# Replacements in a minibinder against a BppU domain protein

The target is a BppU N-terminal domain-containing protein, possibly just one domain of it. The site is a face of beta strands, bordered by loops from both ends of the chain.

Target sequence: MKRALIQSVKVTPYTSEDAINREGFLSGILAVKVGSPSGSPTGMAVKLTITESDQQSTGYAPVKDKLVCVGNAPLDDAGVISVTTDAAGGELVNFDLDLVGLKQYIKVKVEISCSGGSTPSCEATAALALGDASEVPV

The binder has 65 residues and meets the site with two helices.

Starting sequence: GSSSSFEEEAKARALRILEKYQREFEEEEEKNKGMSEEERRRMRRRFSLEALRDAPEMMLEMLDS

All structures and outcomes here are computed, not measured in an experiment. Each candidate is made from and compared with the parent, the best design so far, and its replacements carry forward only if it becomes the new parent.

## E7Y+A55L

Binder Glu7 hydrogen-bonds to target Thr12 and touches Pro13, while binder Ala55 rests on target Val11. Does this pair improve, impair or maintain binding?

Result: It likely maintains binding. Leu55 reaches target Val9 as well as Val11, but Tyr7 makes no lasting contact and other first-helix contacts disappear. Gains and losses may cancel.

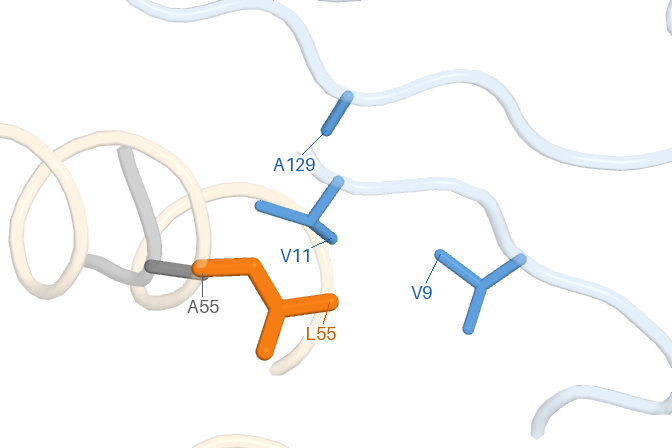
A55L beside target Val9, Val11 and Ala129, with the old side chain gray, the new one orange and target residues blue. The close-ups each come from a single predicted structure, whose polar contacts are dashed; the discussion ignores those that don't recur across predictions.

## E37D+R45F

Binder Glu37 has no stable contact, while Arg45 forms a salt bridge with target Asp98. Do these replacements make a weaker binder?

Result: Yes, a weaker binder is predicted. It cannot be placed reliably, so losing the salt bridge is only a possible cause.

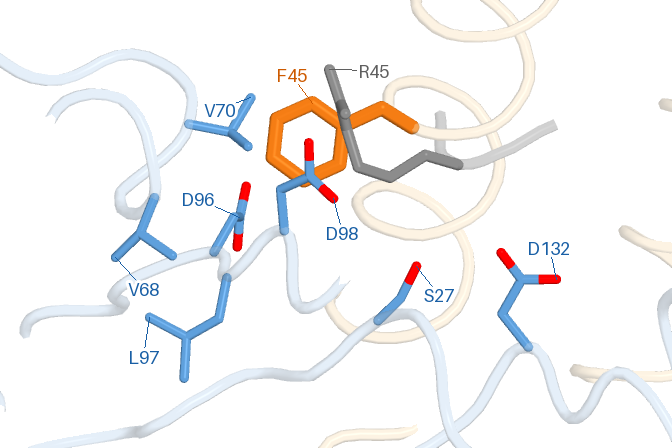
R45F, overlaid on the parent's pose, near target Asp96, Asp98 and Asp132.

## R41Y+S48L+E57W

Binder Arg41 pairs with target Asp98, Ser48 hydrogen-bonds to the backbone of target Asp132, and Glu57 touches target Leu92. Where does this candidate stand relative to the parent?

Result: Far behind in predicted binding, with an uncertain pose. Trading three polar side chains for bulky ones may both remove bonds and crowd the site.

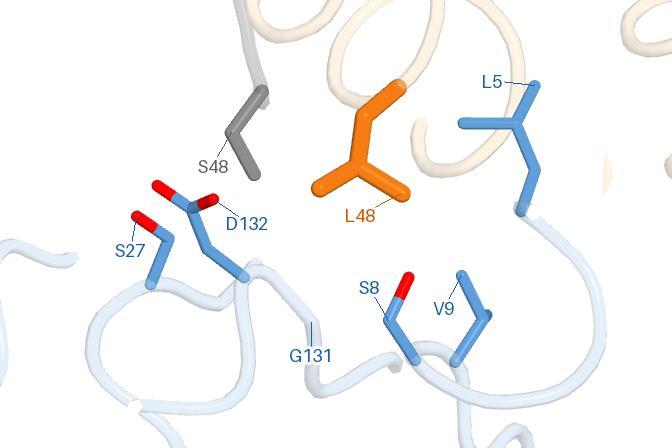
S48L near target Leu5, Ser8 and Asp132.

## K11R+R44M

Binder Lys11 touches target Val9. Binder Arg44 forms a salt bridge with target Asp132, touches Leu5 and hydrogen-bonds to the backbones of Ala4 and Ala133. Is the pair tolerated without loss of affinity?

Result: No, predicted affinity falls, and no dependable pose emerges. Methionine cannot make arginine's polar bonds, but its effect cannot be separated from that of K11R.

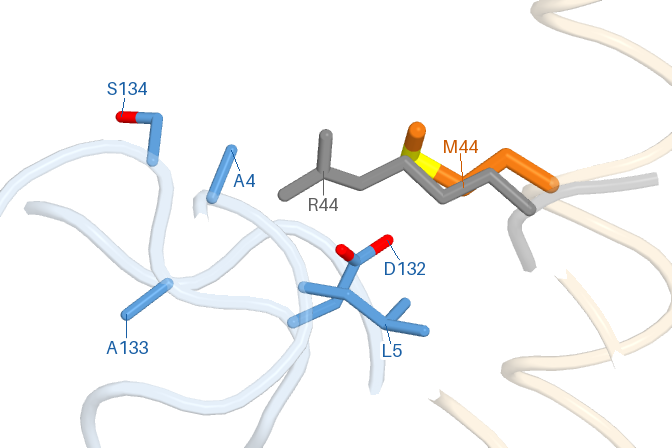
R44M, overlaid on the parent's pose, near target Ala4, Leu5 and Asp132.

## E7T+L18Y+R45Y

Binder Glu7 bonds to target Thr12, Leu18 lies against target Ile6, and Arg45 pairs with target Asp98. True or false: these replacements favor binding?

Result: False; they are expected to disfavor it strongly. With no trustworthy pose, contacts cannot show which replacement is responsible.

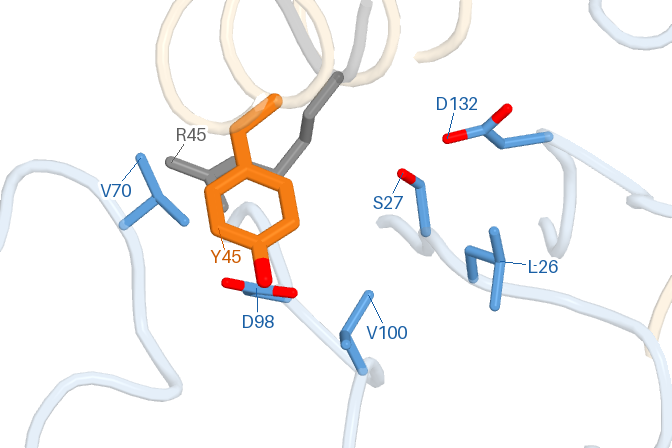
R45Y, overlaid on the parent's pose, near target Asp98, Val100 and Asp132.

## R45E+L63A

Binder Arg45 pairs with target Asp98, and Leu63 touches target Pro13. Are these replacements likely to strengthen binding?

Result: No, they are predicted to be neutral. The binder shifts: Glu45 grazes the region around target Asp132, Ala63 meets target Thr12 and Pro13, and Ser48 bonds to the backbone of target Leu5. The shift may compensate for the lost salt bridge.

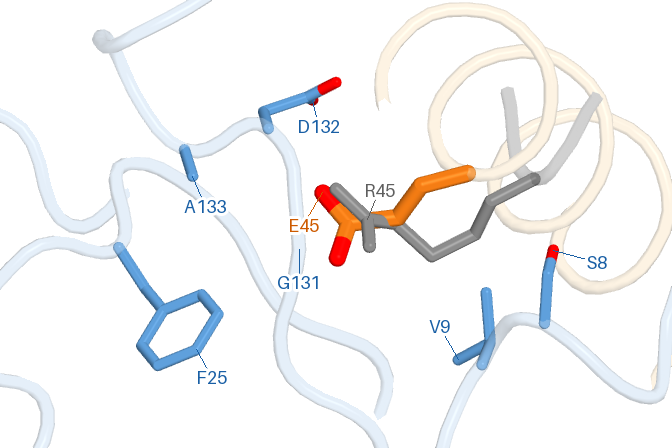
R45E near target Ser8, Gly131 and Asp132, with the parent overlaid on the new pose.

## R44M+P56A

Binder Arg44 bonds to target Ala4, Asp132 and Ala133. Binder Pro56 sits against target Ile29, Ala31, Ala127 and Ala129. Does this pair improve, impair or maintain binding?

Result: Predicted binding improves greatly, making this the new parent. Met44 contacts target Leu5 and Ala56 contacts target Ile29. Binder Ser48 gains a backbone bond to target Leu5, while binder Glu7 lets go.

Alanine suits a helix better than proline, so the second helix may seat more easily. Since R44M also appeared in a losing candidate, P56A is a plausible contributor, though it is never tested alone.

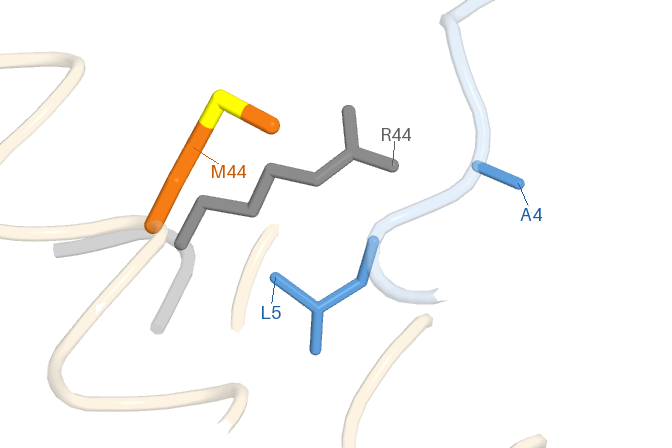
R44M near target Ala4 and Leu5, with the earlier binder overlaid on the new pose.

## L18W+R53L

Binder Leu18 touches target Ile6 and Val9. Binder Arg53 lies against target Ile29 and Asn94 and forms a salt bridge with Asp96. Does this pair make a weaker binder?

Result: Yes, weaker as modelled. Trp18 keeps only target Val9, and Leu53 only target Asn94. The lost charge pair and isoleucine contacts could each matter.

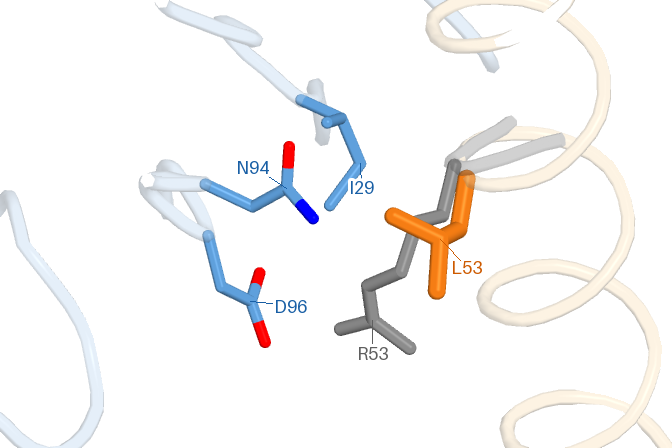
R53L near target Ile29, Asn94 and Asp96.

## E26D+L49M

Binder Glu26 only brushes target Lys2, and Leu49 scarcely reaches target Ser27 and Ile29. Where does this candidate stand relative to the parent?

Result: Ahead in predicted binding, so it becomes the parent. Asp26 forms a salt bridge with target Lys2, and the longer, flexible Met49 settles against target Ile29 and Asp96. Either firmer contact may explain the gain.

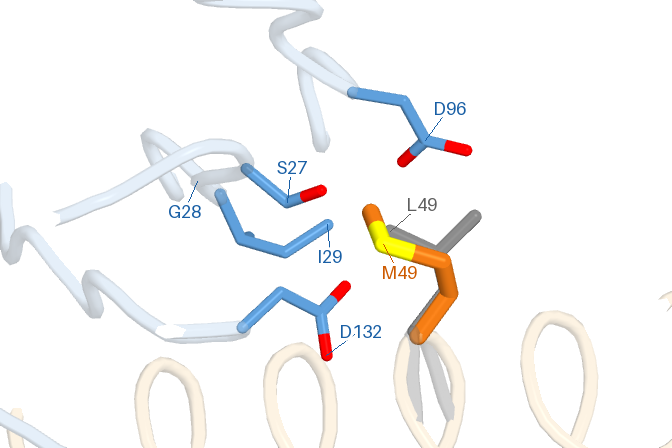
L49M near target Ser27, Ile29 and Asp96.

## A10R+E19A

Neither binder Ala10 nor Glu19 now holds a consistent contact. Are their replacements tolerated without loss of affinity?

Result: No, computed affinity drops. Arg10 gains a hydrogen bond to the backbone of target Val11 and Ala19 stays unengaged, so the contacts do not explain the loss.

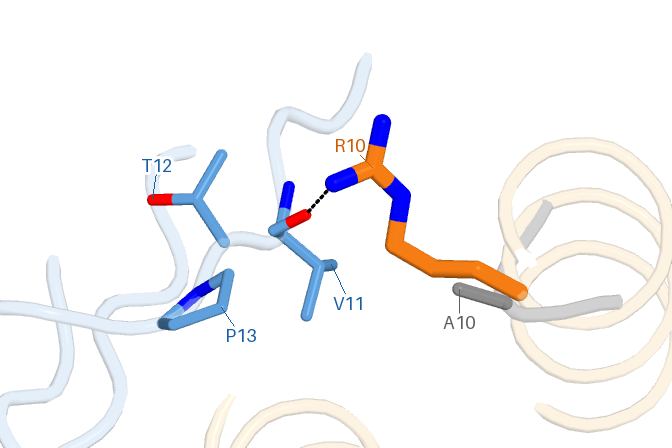
A10R near target Val11, Thr12 and Pro13.

## S4A+F47Y

Binder Ser4 has no regular target partner, while Phe47 leans on target Leu5. True or false: this pair favors binding?

Result: False; predicted binding is about the same. Ala4 remains free and Tyr47 still meets target Leu5, suggesting that either aromatic ring serves.

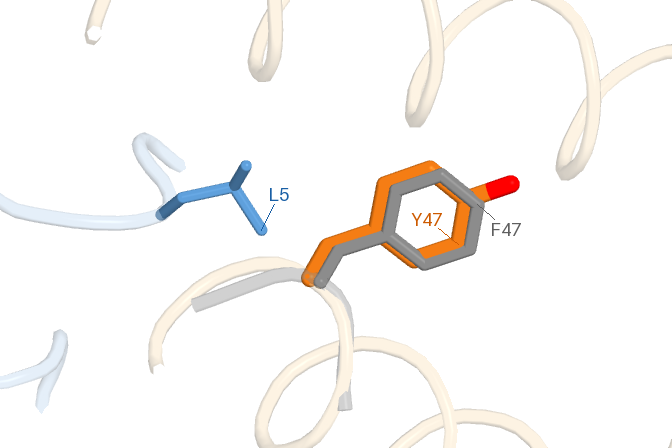
F47Y beside target Leu5.

## D26E+S48Y

Binder Asp26 pairs with target Lys2. Binder Ser48 bonds to the backbone of target Leu5 and touches Ile6. Is this pair likely to strengthen binding?

Result: No, it is expected to weaken it. Glu26 loses the salt bridge. Tyr48 touches target Leu5, Gly131 and Asp132 and bonds to the Ser8 backbone, but binder Leu52 loses target Ile6. The large ring may gain contacts at its neighbor's expense.

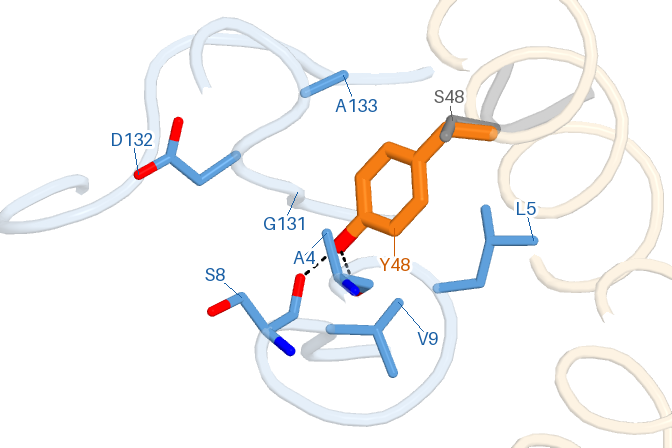
S48Y near target Leu5, Ser8, Gly131 and Asp132.

## E29M+L52P

Binder Glu29 makes no lasting contact, while Leu52 nestles among target Ile6, Ser27, Ala129, Leu130 and Gly131. Does this pair improve, impair or maintain binding?

Result: It severely impairs predicted binding. Met29 is unengaged, Pro52 merely skims the strands, and binder Ser48 and Met49 lose contacts. Proline probably leaves a hydrophobic gap and distorts the helix.

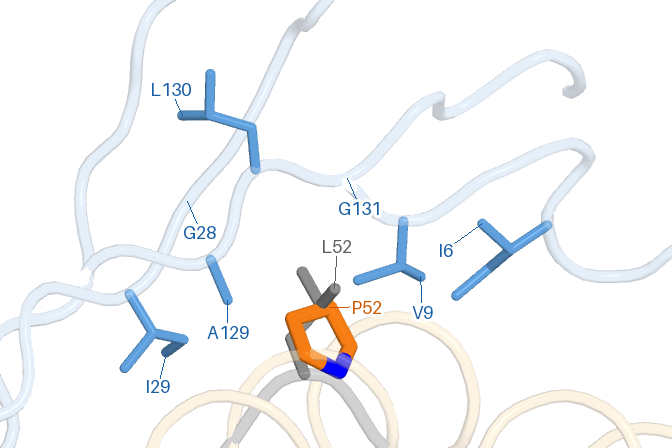
L52P near target Ile6, Ile29, Ala129 and Gly131.

## R45F+A55M+D64A

In this parent, binder Arg45 and Asp64 lack stable contacts, and Ala55 just grazes target Val11. Do these replacements make a weaker binder?

Result: Not weaker; it is predicted to be stronger and becomes the parent. Phe45 lies along target Ala133, Ser134 and Glu135, Met55 covers target Val9 and Val11, and Ala64 stays free. Binder Leu52 adds target Gly28 and Ile29, although binder Ser48 loses its backbone bond.

Broader packing probably helps. R45F appeared earlier in a losing candidate, but here it has different companions and no salt bridge to sacrifice.

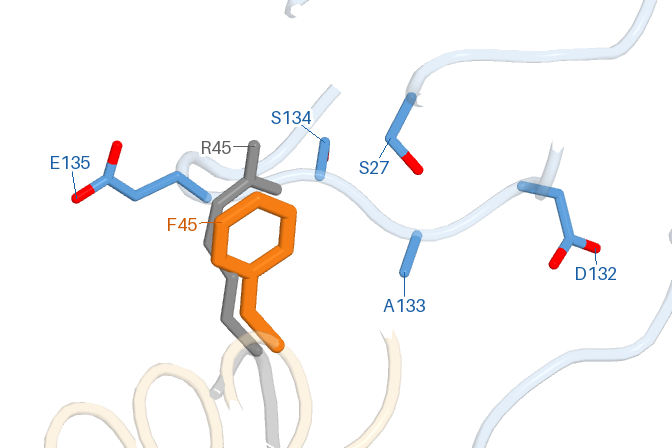
R45F near target Ala133, Ser134 and Glu135.

## E28Y+F47Y

Binder Glu28 has no consistent contact, and Phe47 touches target Leu5. Where does this candidate stand relative to the parent?

Result: Level in predicted binding. Tyr28 finds no partner and Tyr47 keeps target Leu5, its hydroxyl again apparently adding little.

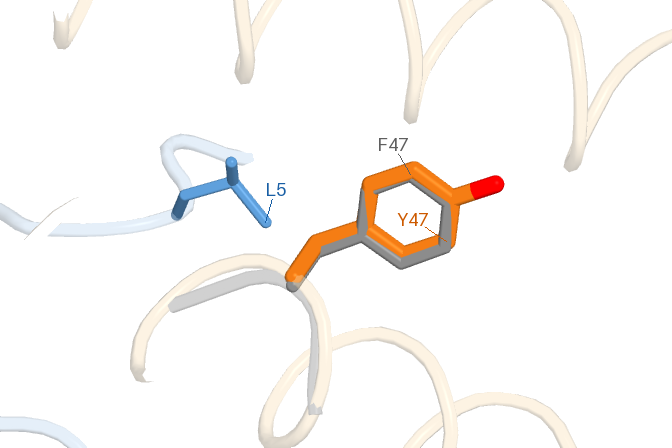
F47Y next to target Leu5.

## F25P+A51D

Binder Phe25 rests on target Leu5, and Ala51 lightly touches target Ile6. Is this pair tolerated without loss of affinity?

Result: No, predicted affinity falls sharply, and the pose is unresolved. Proline may disrupt the first helix, while aspartate may bring a charge into nonpolar surroundings.

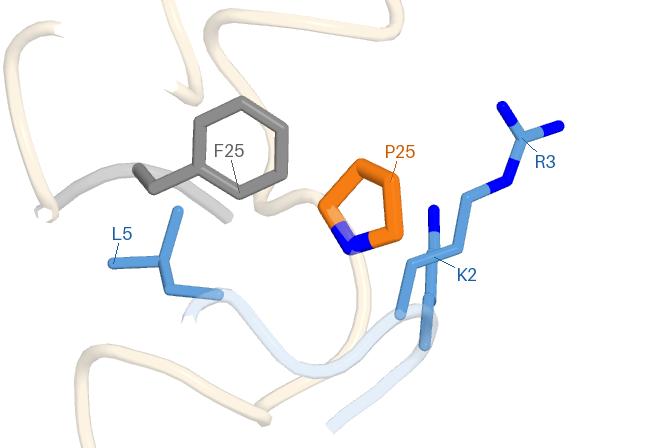
F25P, overlaid on the parent's pose, near target Lys2, Arg3 and Leu5.

## E26D+R44M+R45F+L49M+A55M+P56A+D64A

The best design carries these seven replacements. Its predicted binding is far better than that of the starting design, and its interface is modelled with confidence.

Final sequence: GSSSSFEEEAKARALRILEKYQREFDEEEEKNKGMSEEERRRMMFRFSMEALRDMAEMMLEMLAS

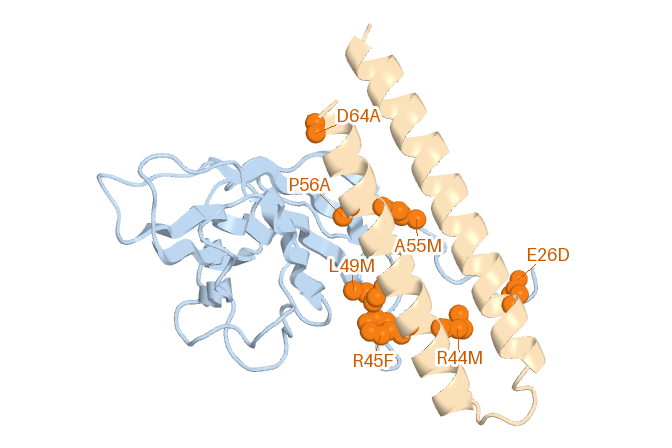
The final complex, with the target pale blue, the binder pale orange and side chains that differ from the start as orange spheres.

## What this target wants from a binder

The predictions favor a hydrophobic helix face across the strands. Binder Met49, Leu52 and Ala56 gather around target Ile29, binder Met55 and Met59 cover target Val11, and binder Leu60 and Leu63 reach target Thr125. Alongside them, binder Arg53 offers a positive charge to target Asp96, and binder Glu57 hydrogen-bonds to target Asn94.

At the loops, they favor nonpolar or aromatic side chains: binder Phe25, Met44 and Phe47 (or tyrosine) around target Leu5, binder Leu18 on target Ile6, and binder Phe45 along target Ala133 to Glu135. Binder Gln22 and Glu37 add polar bonds to target Arg3.

The predictions argue against helix prolines, bulky residues at binder position 48, large rings at 18, a charge at 51 and removal of Arg53. Because the replacements come in groups, each of these preferences remains an inference.